Substitutions in a nanobody against a bacterial cytoplasmic protein

The target, a bacterial cytoplasmic protein or one domain of it: MQQDARAAHRFSAHNRKYLQNDALCGCFHCLAIFSPGEITEWVDQGDTALCPYCGIDSVIGEGSGFPIARSFLKRMRQEWF

The starting nanobody, numbered sequentially along its chain: QVQLQESGGGLVQPGGSLRLSCAASGDVSNIRRLGWYRQSPGKQRELVATIYSSGTTFHVYSVKGRFTISRENAKNAWYLQMNSLKPEDTGVYYCHARLWDGGPSWGQGTQVTVSS

Predicted complex (target, then binder):
Amino acid sequence: MQQDARAAHRFSAHNRKYLQNDALCGCFHCLAIFSPGEITEWVDQGDTALCPYCGIDSVIGEGSGFPIARSFLKRMRQEWF
Amino acid sequence: QVQLQESGGGLVQPGGSLRLSCAASGDVSNIRRLGWYRQSPGKQRELVATIYSSGTTFHVYSVKGRFTISRENAKNAWYLQMNSLKPEDTGVYYCHARLWDGGPSWGQGTQVTVSS
């Protein structure tokens, strides 16, 4: 569980290519769960998503293989914030 | 390990200004993102602002237009310029570093008091 939250972090950077194919993503800072189509701001030369609700580069998509659920996102928040 | 040290807090009247500084030391290459958080009396710690390598910034609605986050790469230093301060801005301001590896780093905090 905690090792999974550590392993998931890399999927929040340079994630444009993965998010393009995902139906669902979530923010492990504000815990919002939303469609990647809601993302309007990118950093790292357009390659890393910012959460449309809190503005932090803390978005992971279902293509990461990790559960996009509030409980998992909350564990990630505890690990990284 | 990354260590963060805030400075620049103090007592100021409504409408006044303060500039907070955050100096980073240690394994600074492990810093993924740095931001400013604050904790008002009786409330939970909340995001204030963050800055990205491109110079893109984010400020929460309650401080937008009044506060400005910036950084000085050569000094491993980040700043929060706070203008038009209000009593509701009173709280302890923390520098926060999200790391690539390991748990986050927090400064000890600097008190900002806005009062007549």
């Amino acid at each position: 569980m905690q090792q999974d939250a550590r392993a998931a972090h890399r999927f929040s950077a340079h994630n444009r290519k993965y998010l393009q194919n995902d139906a669902l993503c979530g923010c492990f800072h504000c815990l919002a769960i939303f469609s990647p189509g809601e993302i309007t701001e990118w950093v790292d030369q357009g390659d890393t998503a910012l959460c449309p609700y809190c503005g932090i580069d803390s978005v992971i998509g279902e293509g990461s293989g990790f559960p996009i659920a509030r409980s998992f996102l909350k564990r990630m928040r505890q690990e990284w914030f | 390990q990354v260590q963060l040290q805030e400075s620049g807090g103090g007592l100021v009247q409504p409408g006044g200004s303060l500039r907070l500084s955050c100096a980073a030391s240690g394994d600074v290459s492990n810093i993924r993102r740095l931001g400013w958080y604050r904790q008002s009396p009786g409330k939970q710690r909340e995001l204030v602002a963050t800055i990205y390598s491109s110079g893109t910034t984010f400020h929460v609605y309650s401080v937008k237009g009044r506060f400005t986050i910036s950084r000085e790469n050569a000094k491993n230093a980040w700043y929060l310029q706070m203008n038009s301060l209000k009593p509701e801005d009173t709280g302890v301001y923390y520098c926060h570093a999200r790391l690539w590896d390991g748990g986050p780093s927090w400064g000890q905090g600097t008190q900002v008091t806005v009062s007549s």

All structures and effects on binding described here came from computation rather than measurement.

In the first step, p.Arg33Lys/p.Phe58Tyr/p.Arg98Ile yielded a binder predicted to grip the target far less firmly than the starting design. Binder Arg33 had formed salt bridges with target Asp44 and Asp57, while binder Arg98 had paired with Asp57 and lain against target Trp80 and Phe81. Binder Phe58 had covered target Cys54 and Gly55. The variant could not be placed reliably. Isoleucine cannot form a salt bridge, a plausible cost, although the three effects were not separable.

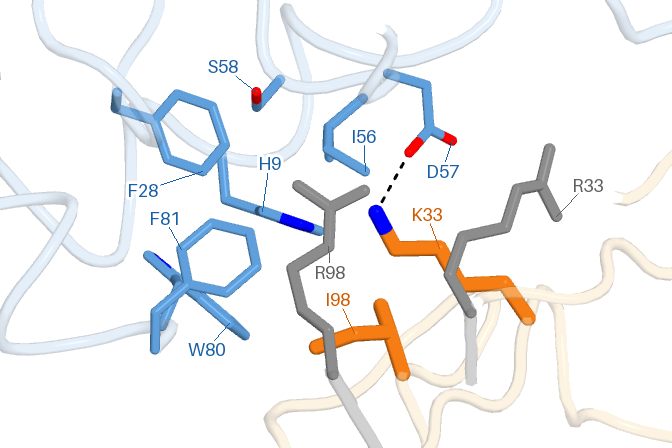
Binder p.Arg98Ile and p.Arg33Lys, with old side chains in gray and new ones in orange, near target Asp57, Trp80 and Phe81 in blue. Dashes in these pictures mark polar contacts in a single prediction; some don't hold up in repeat predictions, and the text doesn't count them.

Introduced into the starting design, p.Arg32Pro/p.Ser53Gly/p.Phe58Met gave a predicted affinity that was compromised. Binder Arg32 had hydrogen-bonded to target His9 and Ser12 and formed a salt bridge with target Asp57, none of which a proline side chain can do. Binder Ser53 had only grazed target Asp44, and methionine removed the aromatic ring beside target Cys54 and Gly55. No dependable structure emerged to show which loss mattered most.

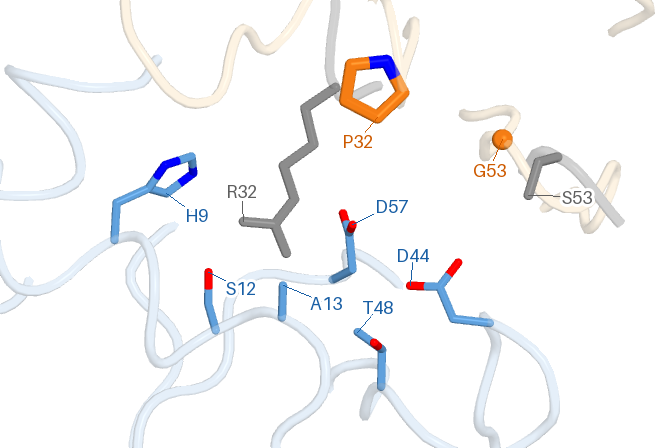
Binder p.Arg32Pro and p.Ser53Gly, overlaid on the earlier pose, with target His9, Ser12, Asp44 and Asp57.

With p.Arg32Tyr/p.Asp101Leu/p.Pro104Tyr, the binder was expected to bind much less avidly. The substitutions removed the charges that had linked binder Arg32 to target Asp57 and binder Asp101 to target Arg6. They also put a bulky ring where the compact Pro104 had rested against target Trp80 and Phe81. Lost charge pairing or crowding could have been responsible, but the new contacts remained uncertain.

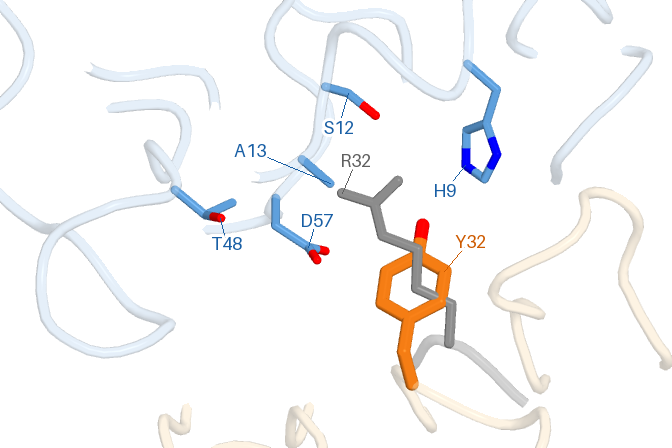
Binder p.Arg32Tyr, overlaid on the earlier pose, with target His9, Ser12, Ala13 and Asp57.

The combination p.Arg32Leu/p.Tyr52Lys/p.Leu99Ser yielded a far weaker modelled grip, and the starting design remained the incumbent. Binder Tyr52 had lain against target Val43, Leu50 and Asp57 and hydrogen-bonded to the backbone of Gly55 and Asp57. A flexible, charged lysine was probably a poor match for that partly nonpolar patch, and leucine could not reproduce the polar bonds of binder Arg32. Binder Leu99 had made only marginal contact. The variant had no well-defined binding mode.

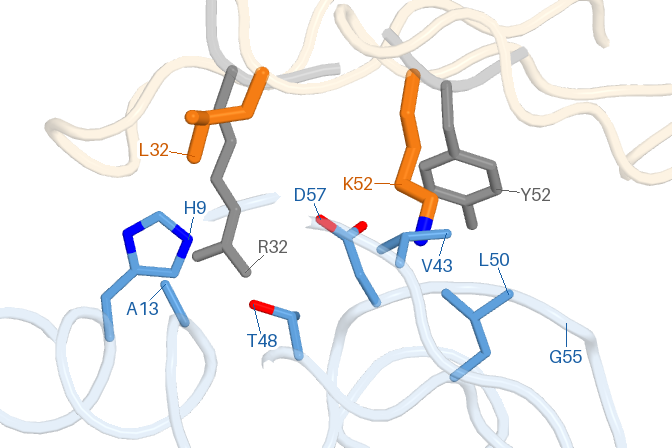
Binder p.Tyr52Lys and p.Arg32Leu, overlaid on the earlier pose, with target His9, Val43, Leu50 and Asp57.

Introduced alone, p.Leu99Val gave a computed affinity that was greatly improved. Leu99, in the binder's CDR3 loop, had brushed target His9 and Trp80, and the shorter valine made no persistent contact. Elsewhere, binder Arg32 gained a salt bridge with target Asp44 while releasing His9 and the backbone of Ser12, and binder Arg33 settled against target Ile56 and Phe81. The benefit may have been indirect, through the shape of the loop, since the local contacts did not explain it. This variant became the incumbent.

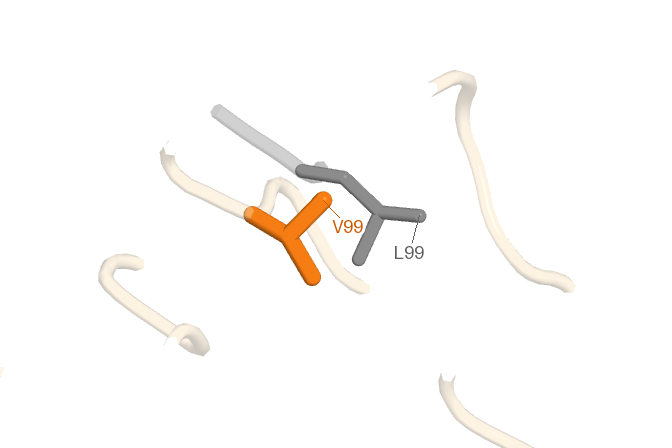
Binder p.Leu99Val, with the old binder overlaid on the new pose and no target residue near enough to be drawn.

With p.Arg32Lys/p.Arg33Lys/p.His96Asn, the binder was predicted to bind far less avidly than the new incumbent. Both binder arginines had paired with target Asp57, and binder His96 had touched target Phe81 and hydrogen-bonded to the backbone of Trp80. Lysine keeps the charge of arginine but lacks its flat guanidinium group, which donates hydrogen bonds in several directions. Charge alone may have been insufficient, though without a reliable structure the loss of the histidine ring was also a possible cause.

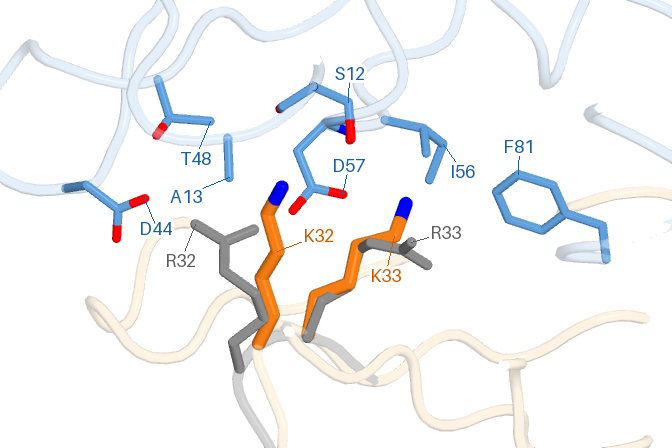
Binder p.Arg32Lys and p.Arg33Lys, overlaid on the earlier pose, with target Asp44, Ile56, Asp57 and Phe81.

The pair p.Arg33Ser/p.Thr56Asp yielded a binder that, compared with the incumbent, was modelled to grip the target more firmly. Binder Ser33 only skimmed target Asp57, giving up the arginine's salt bridge and its packing against target Ile56 and Phe81. Binder Asp56 lay against target Val43, as threonine had. Meanwhile, binder Arg32 left target Asp44 and recovered its hydrogen bonds to His9 and Ser12, although binder Tyr37 lost its packing against target His29 and binder Tyr52 its bond to the Asp57 backbone. Thinning a cluster of positive charges may have let Arg32 sit more favorably, but neither substitution was tested alone. Both were carried forward.

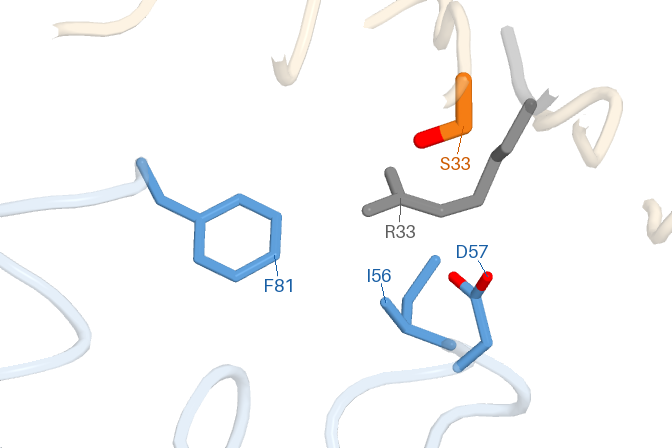
Binder p.Arg33Ser with target Ile56, Asp57 and Phe81.

Introduced into the binder's CDR1, p.Asn30Ser gave a predicted affinity that was essentially conserved. Neither asparagine nor serine made lasting contact with the target, consistent with a position that tolerated an exchange of small polar groups. A hydrogen bond appeared between the backbone of binder Trp100 and target His9 without evident benefit, and the incumbent was retained.

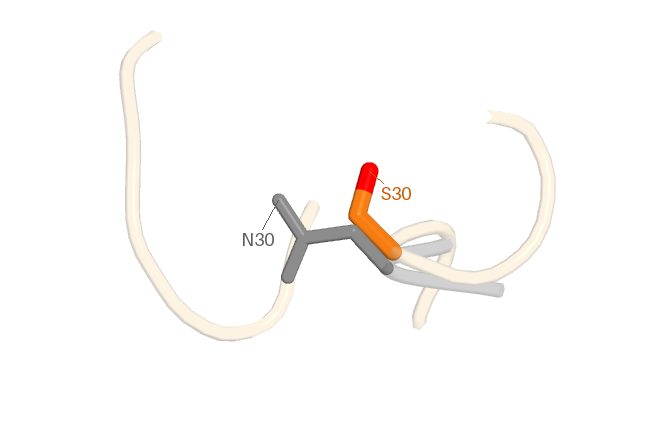
Binder p.Asn30Ser, with no target residue close enough to be shown.

With p.Tyr52Leu/p.Gly102Ala/p.Pro104Gln, the binder was expected to bind much less avidly. Leucine kept a nonpolar group for target Val43 and Leu50, but lacked the ring and hydroxyl of binder Tyr52, which had bonded to the backbone of target Gly55. In CDR3, Gly102 had lightly touched target Trp80, and Pro104 had leaned on both Trp80 and Phe81. Replacing glycine and proline could also have reshaped that loop, but the complex was too uncertain to tell.

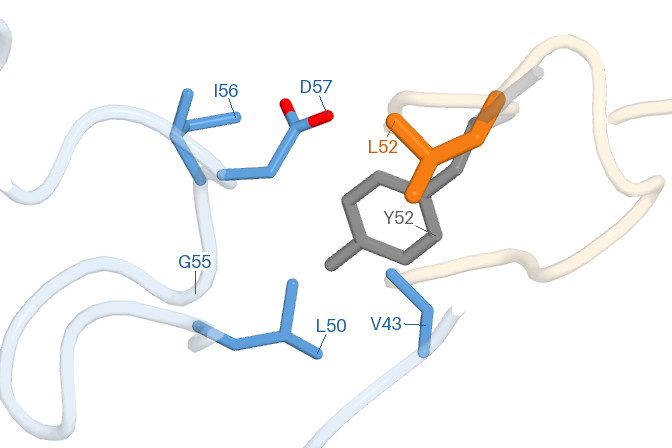
Binder p.Tyr52Leu, overlaid on the earlier pose, with target Val43, Leu50 and Gly55.

The single substitution p.Arg98Asn yielded a binder computed to grip the target far less firmly than the incumbent. Binder Arg98 had held target Asp57 through both a salt bridge and a hydrogen bond to its backbone, while lying against target Phe81. Asparagine is neutral and much shorter, so it probably could supply neither the charge pairing nor the reach. Although the variant's placement was unresolved, this step tied the loss to position 98 alone.

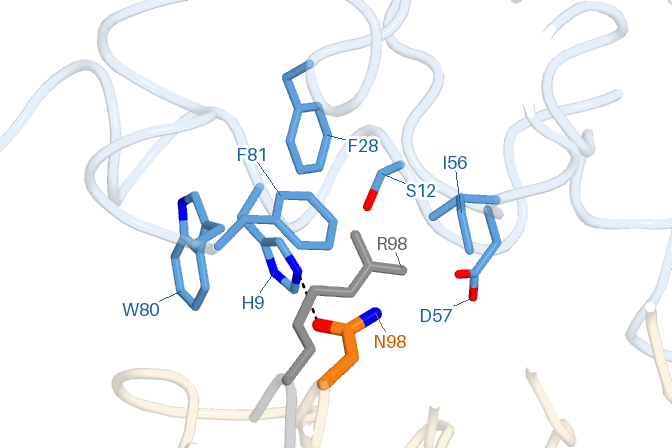
Binder p.Arg98Asn with target His9, Asp57, Trp80 and Phe81.

Introduced into the binder's CDR2, p.Tyr52His gave a modelled affinity that was severely compromised. Tyrosine had spanned target Val43, Leu50 and Asp57 and reached the backbone of Gly55, whereas no trustworthy arrangement was found with histidine. Histidine is also aromatic and can form hydrogen bonds, but it is smaller and more polar. The site therefore appeared to need the length and nonpolar surface of tyrosine.

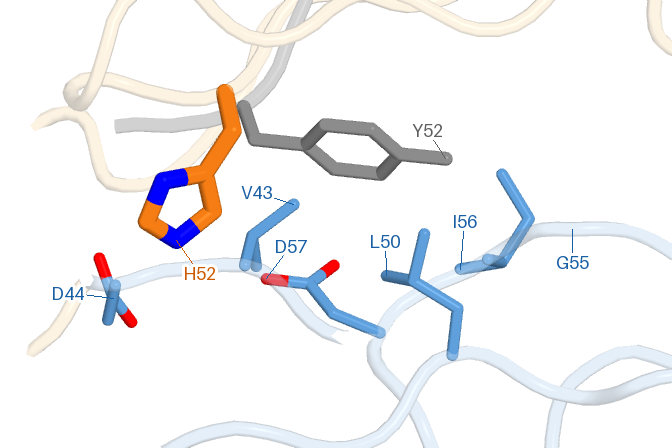
Binder p.Tyr52His, overlaid on the earlier pose, with target Val43, Leu50, Gly55 and Asp57.

With p.Arg32Phe/p.Arg98Lys, the binder was predicted to bind far less avidly. Both binder arginines had engaged the carboxylate and the backbone of target Asp57. Phenylalanine offered neither a charge for that residue nor hydrogen bonds for target His9 and Ser12, and lysine kept only part of the bonding capacity of Arg98. The new contacts could not be established, but a lone lysine seemed an inadequate replacement for the pair.

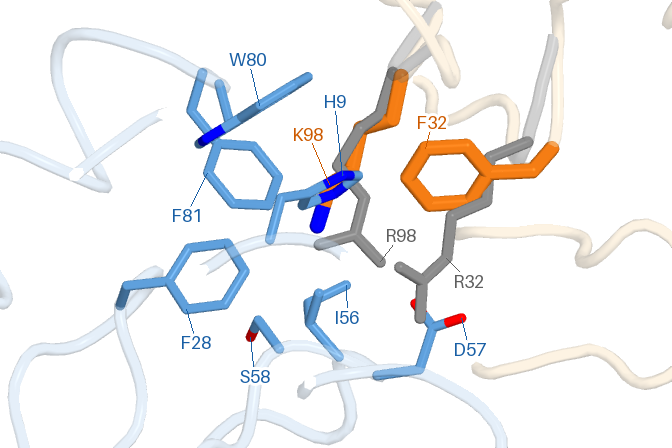
Binder p.Arg98Lys and p.Arg32Phe, overlaid on the earlier pose, with target His9, Asp57 and Phe81.

In the next step, p.Asp56Ile/p.Pro104Asp yielded a much weaker expected grip than that of the incumbent. Binder Asp56 had adjoined target Val43, a neighbor that isoleucine might in principle suit. Binder Pro104 had sat against the rings of target Trp80 and Phe81, where a carboxylate would be costly to strip of water. That made position 104 the likelier source of the loss, an inference unsupported by either a single substitution or a reliable structure.

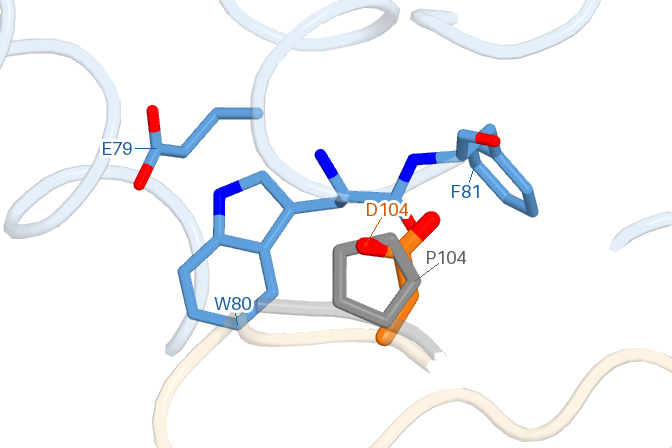
Binder p.Pro104Asp, overlaid on the earlier pose, with target Glu79, Trp80 and Phe81.

Introduced together, p.Tyr52Ala/p.Arg98Gln gave a computed affinity that was greatly reduced. Alanine removed the binder ring that had covered target Val43 and Leu50, and glutamine removed a positive charge facing target Asp57. The variant adopted no convincing orientation on the target, in agreement with the earlier single substitutions at both positions.

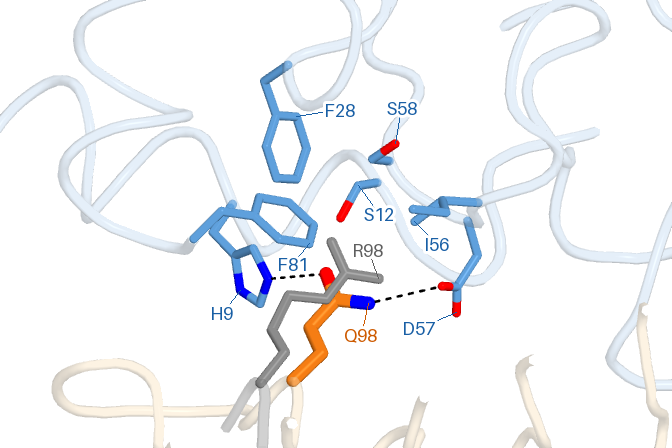
Binder p.Arg98Gln with target His9, Ile56, Asp57 and Phe81.

With p.Asn30Ser/p.Asp56Glu/p.Val99His, the binder was predicted to bind the target more avidly. Binder Ser30 made no stable contact, Glu56 lay against target Val43 as aspartate had, and binder His99, like valine in the incumbent, only grazed target His9 and Trp80. The differences arose nearby: target His9 gained packing from binder Arg32 and hydrogen bonds from binder Arg98 and the Trp100 backbone, while Trp100 left target Ala13. Closer engagement of His9 may have explained the gain. Because p.Asn30Ser had been neutral alone, the other substitutions were the likelier contributors. All three entered the incumbent.

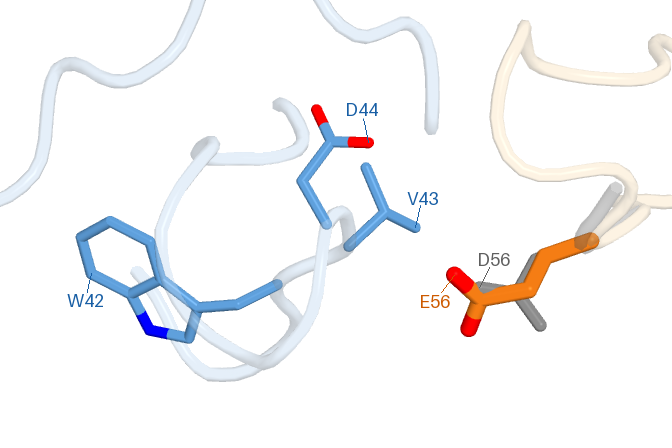
Binder p.Asp56Glu with target Trp42, Val43 and Asp44.

The pair p.Ser54His/p.Gly103Asn yielded a binder modelled to grip the target far less firmly than this incumbent. Binder Ser54 had scarcely reached target Val43 and Asp44, and binder Gly103 had just brushed target Glu79. The new histidine pressed against target Asp44 and Gln45, and the asparagine hydrogen-bonded to target Arg6. However, target His9 lost its contacts with binder Arg32 and the Trp100 backbone. The added peripheral contacts apparently came at the expense of more valuable ones, and neither substitution was kept.

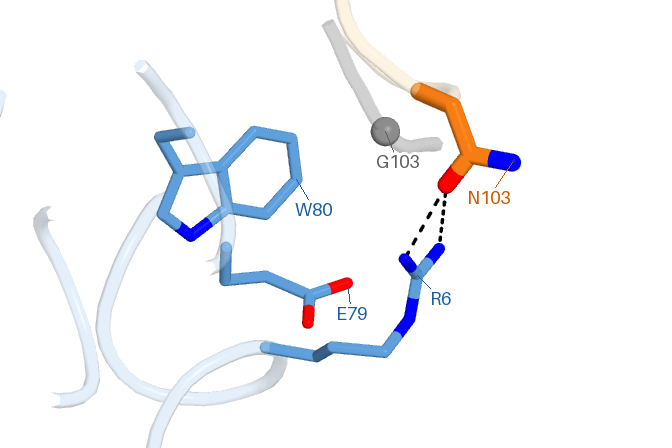
Binder p.Gly103Asn with target Arg6, Glu79 and Trp80.

The best design overall differed from the start by p.Asn30Ser/p.Arg33Ser/p.Thr56Glu/p.Leu99His. It had a confidently modelled interface and was predicted to bind far more strongly than the starting nanobody.

Its sequence was: QVQLQESGGGLVQPGGSLRLSCAASGDVSSIRSLGWYRQSPGKQRELVATIYSSGETFHVYSVKGRFTISRENAKNAWYLQMNSLKPEDTGVYYCHARHWDGGPSWGQGTQVTVSS

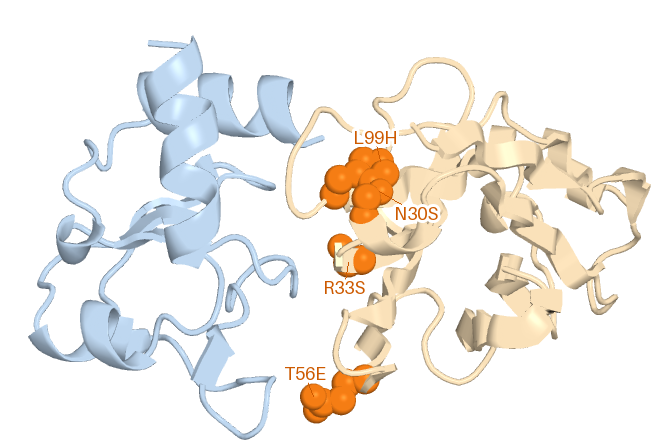
The whole final complex, with the target in pale blue, the binder in pale orange and the side chains that differ from the start as orange spheres.

Taken together, the predictions favored a binder with arginines at positions 32 and 98, both engaging target Asp57 and His9, and a tyrosine at 52 covering target Val43 and Leu50 while bonding to the Gly55 backbone. Single substitutions supported Arg98 and Tyr52, whereas the case for Arg32, and for a compact proline at 104 against target Trp80 and Phe81, rested on combined changes. Around this core, binder Leu47 and Thr50 met target Ile56, binder Phe58 covered target Cys54 and Gly55, and binder His96 met target Phe81, although none was tested individually.

The predicted gains came from designs altered beside that core, with serine at binder position 33, an acidic residue at 56, and valine or histidine at 99. The predictions disfavored variants that replaced either central arginine, even with lysine, exchanged Tyr52 for a smaller or charged residue, put a bulky or polar side chain at 104, or enlarged positions 54 and 103 together.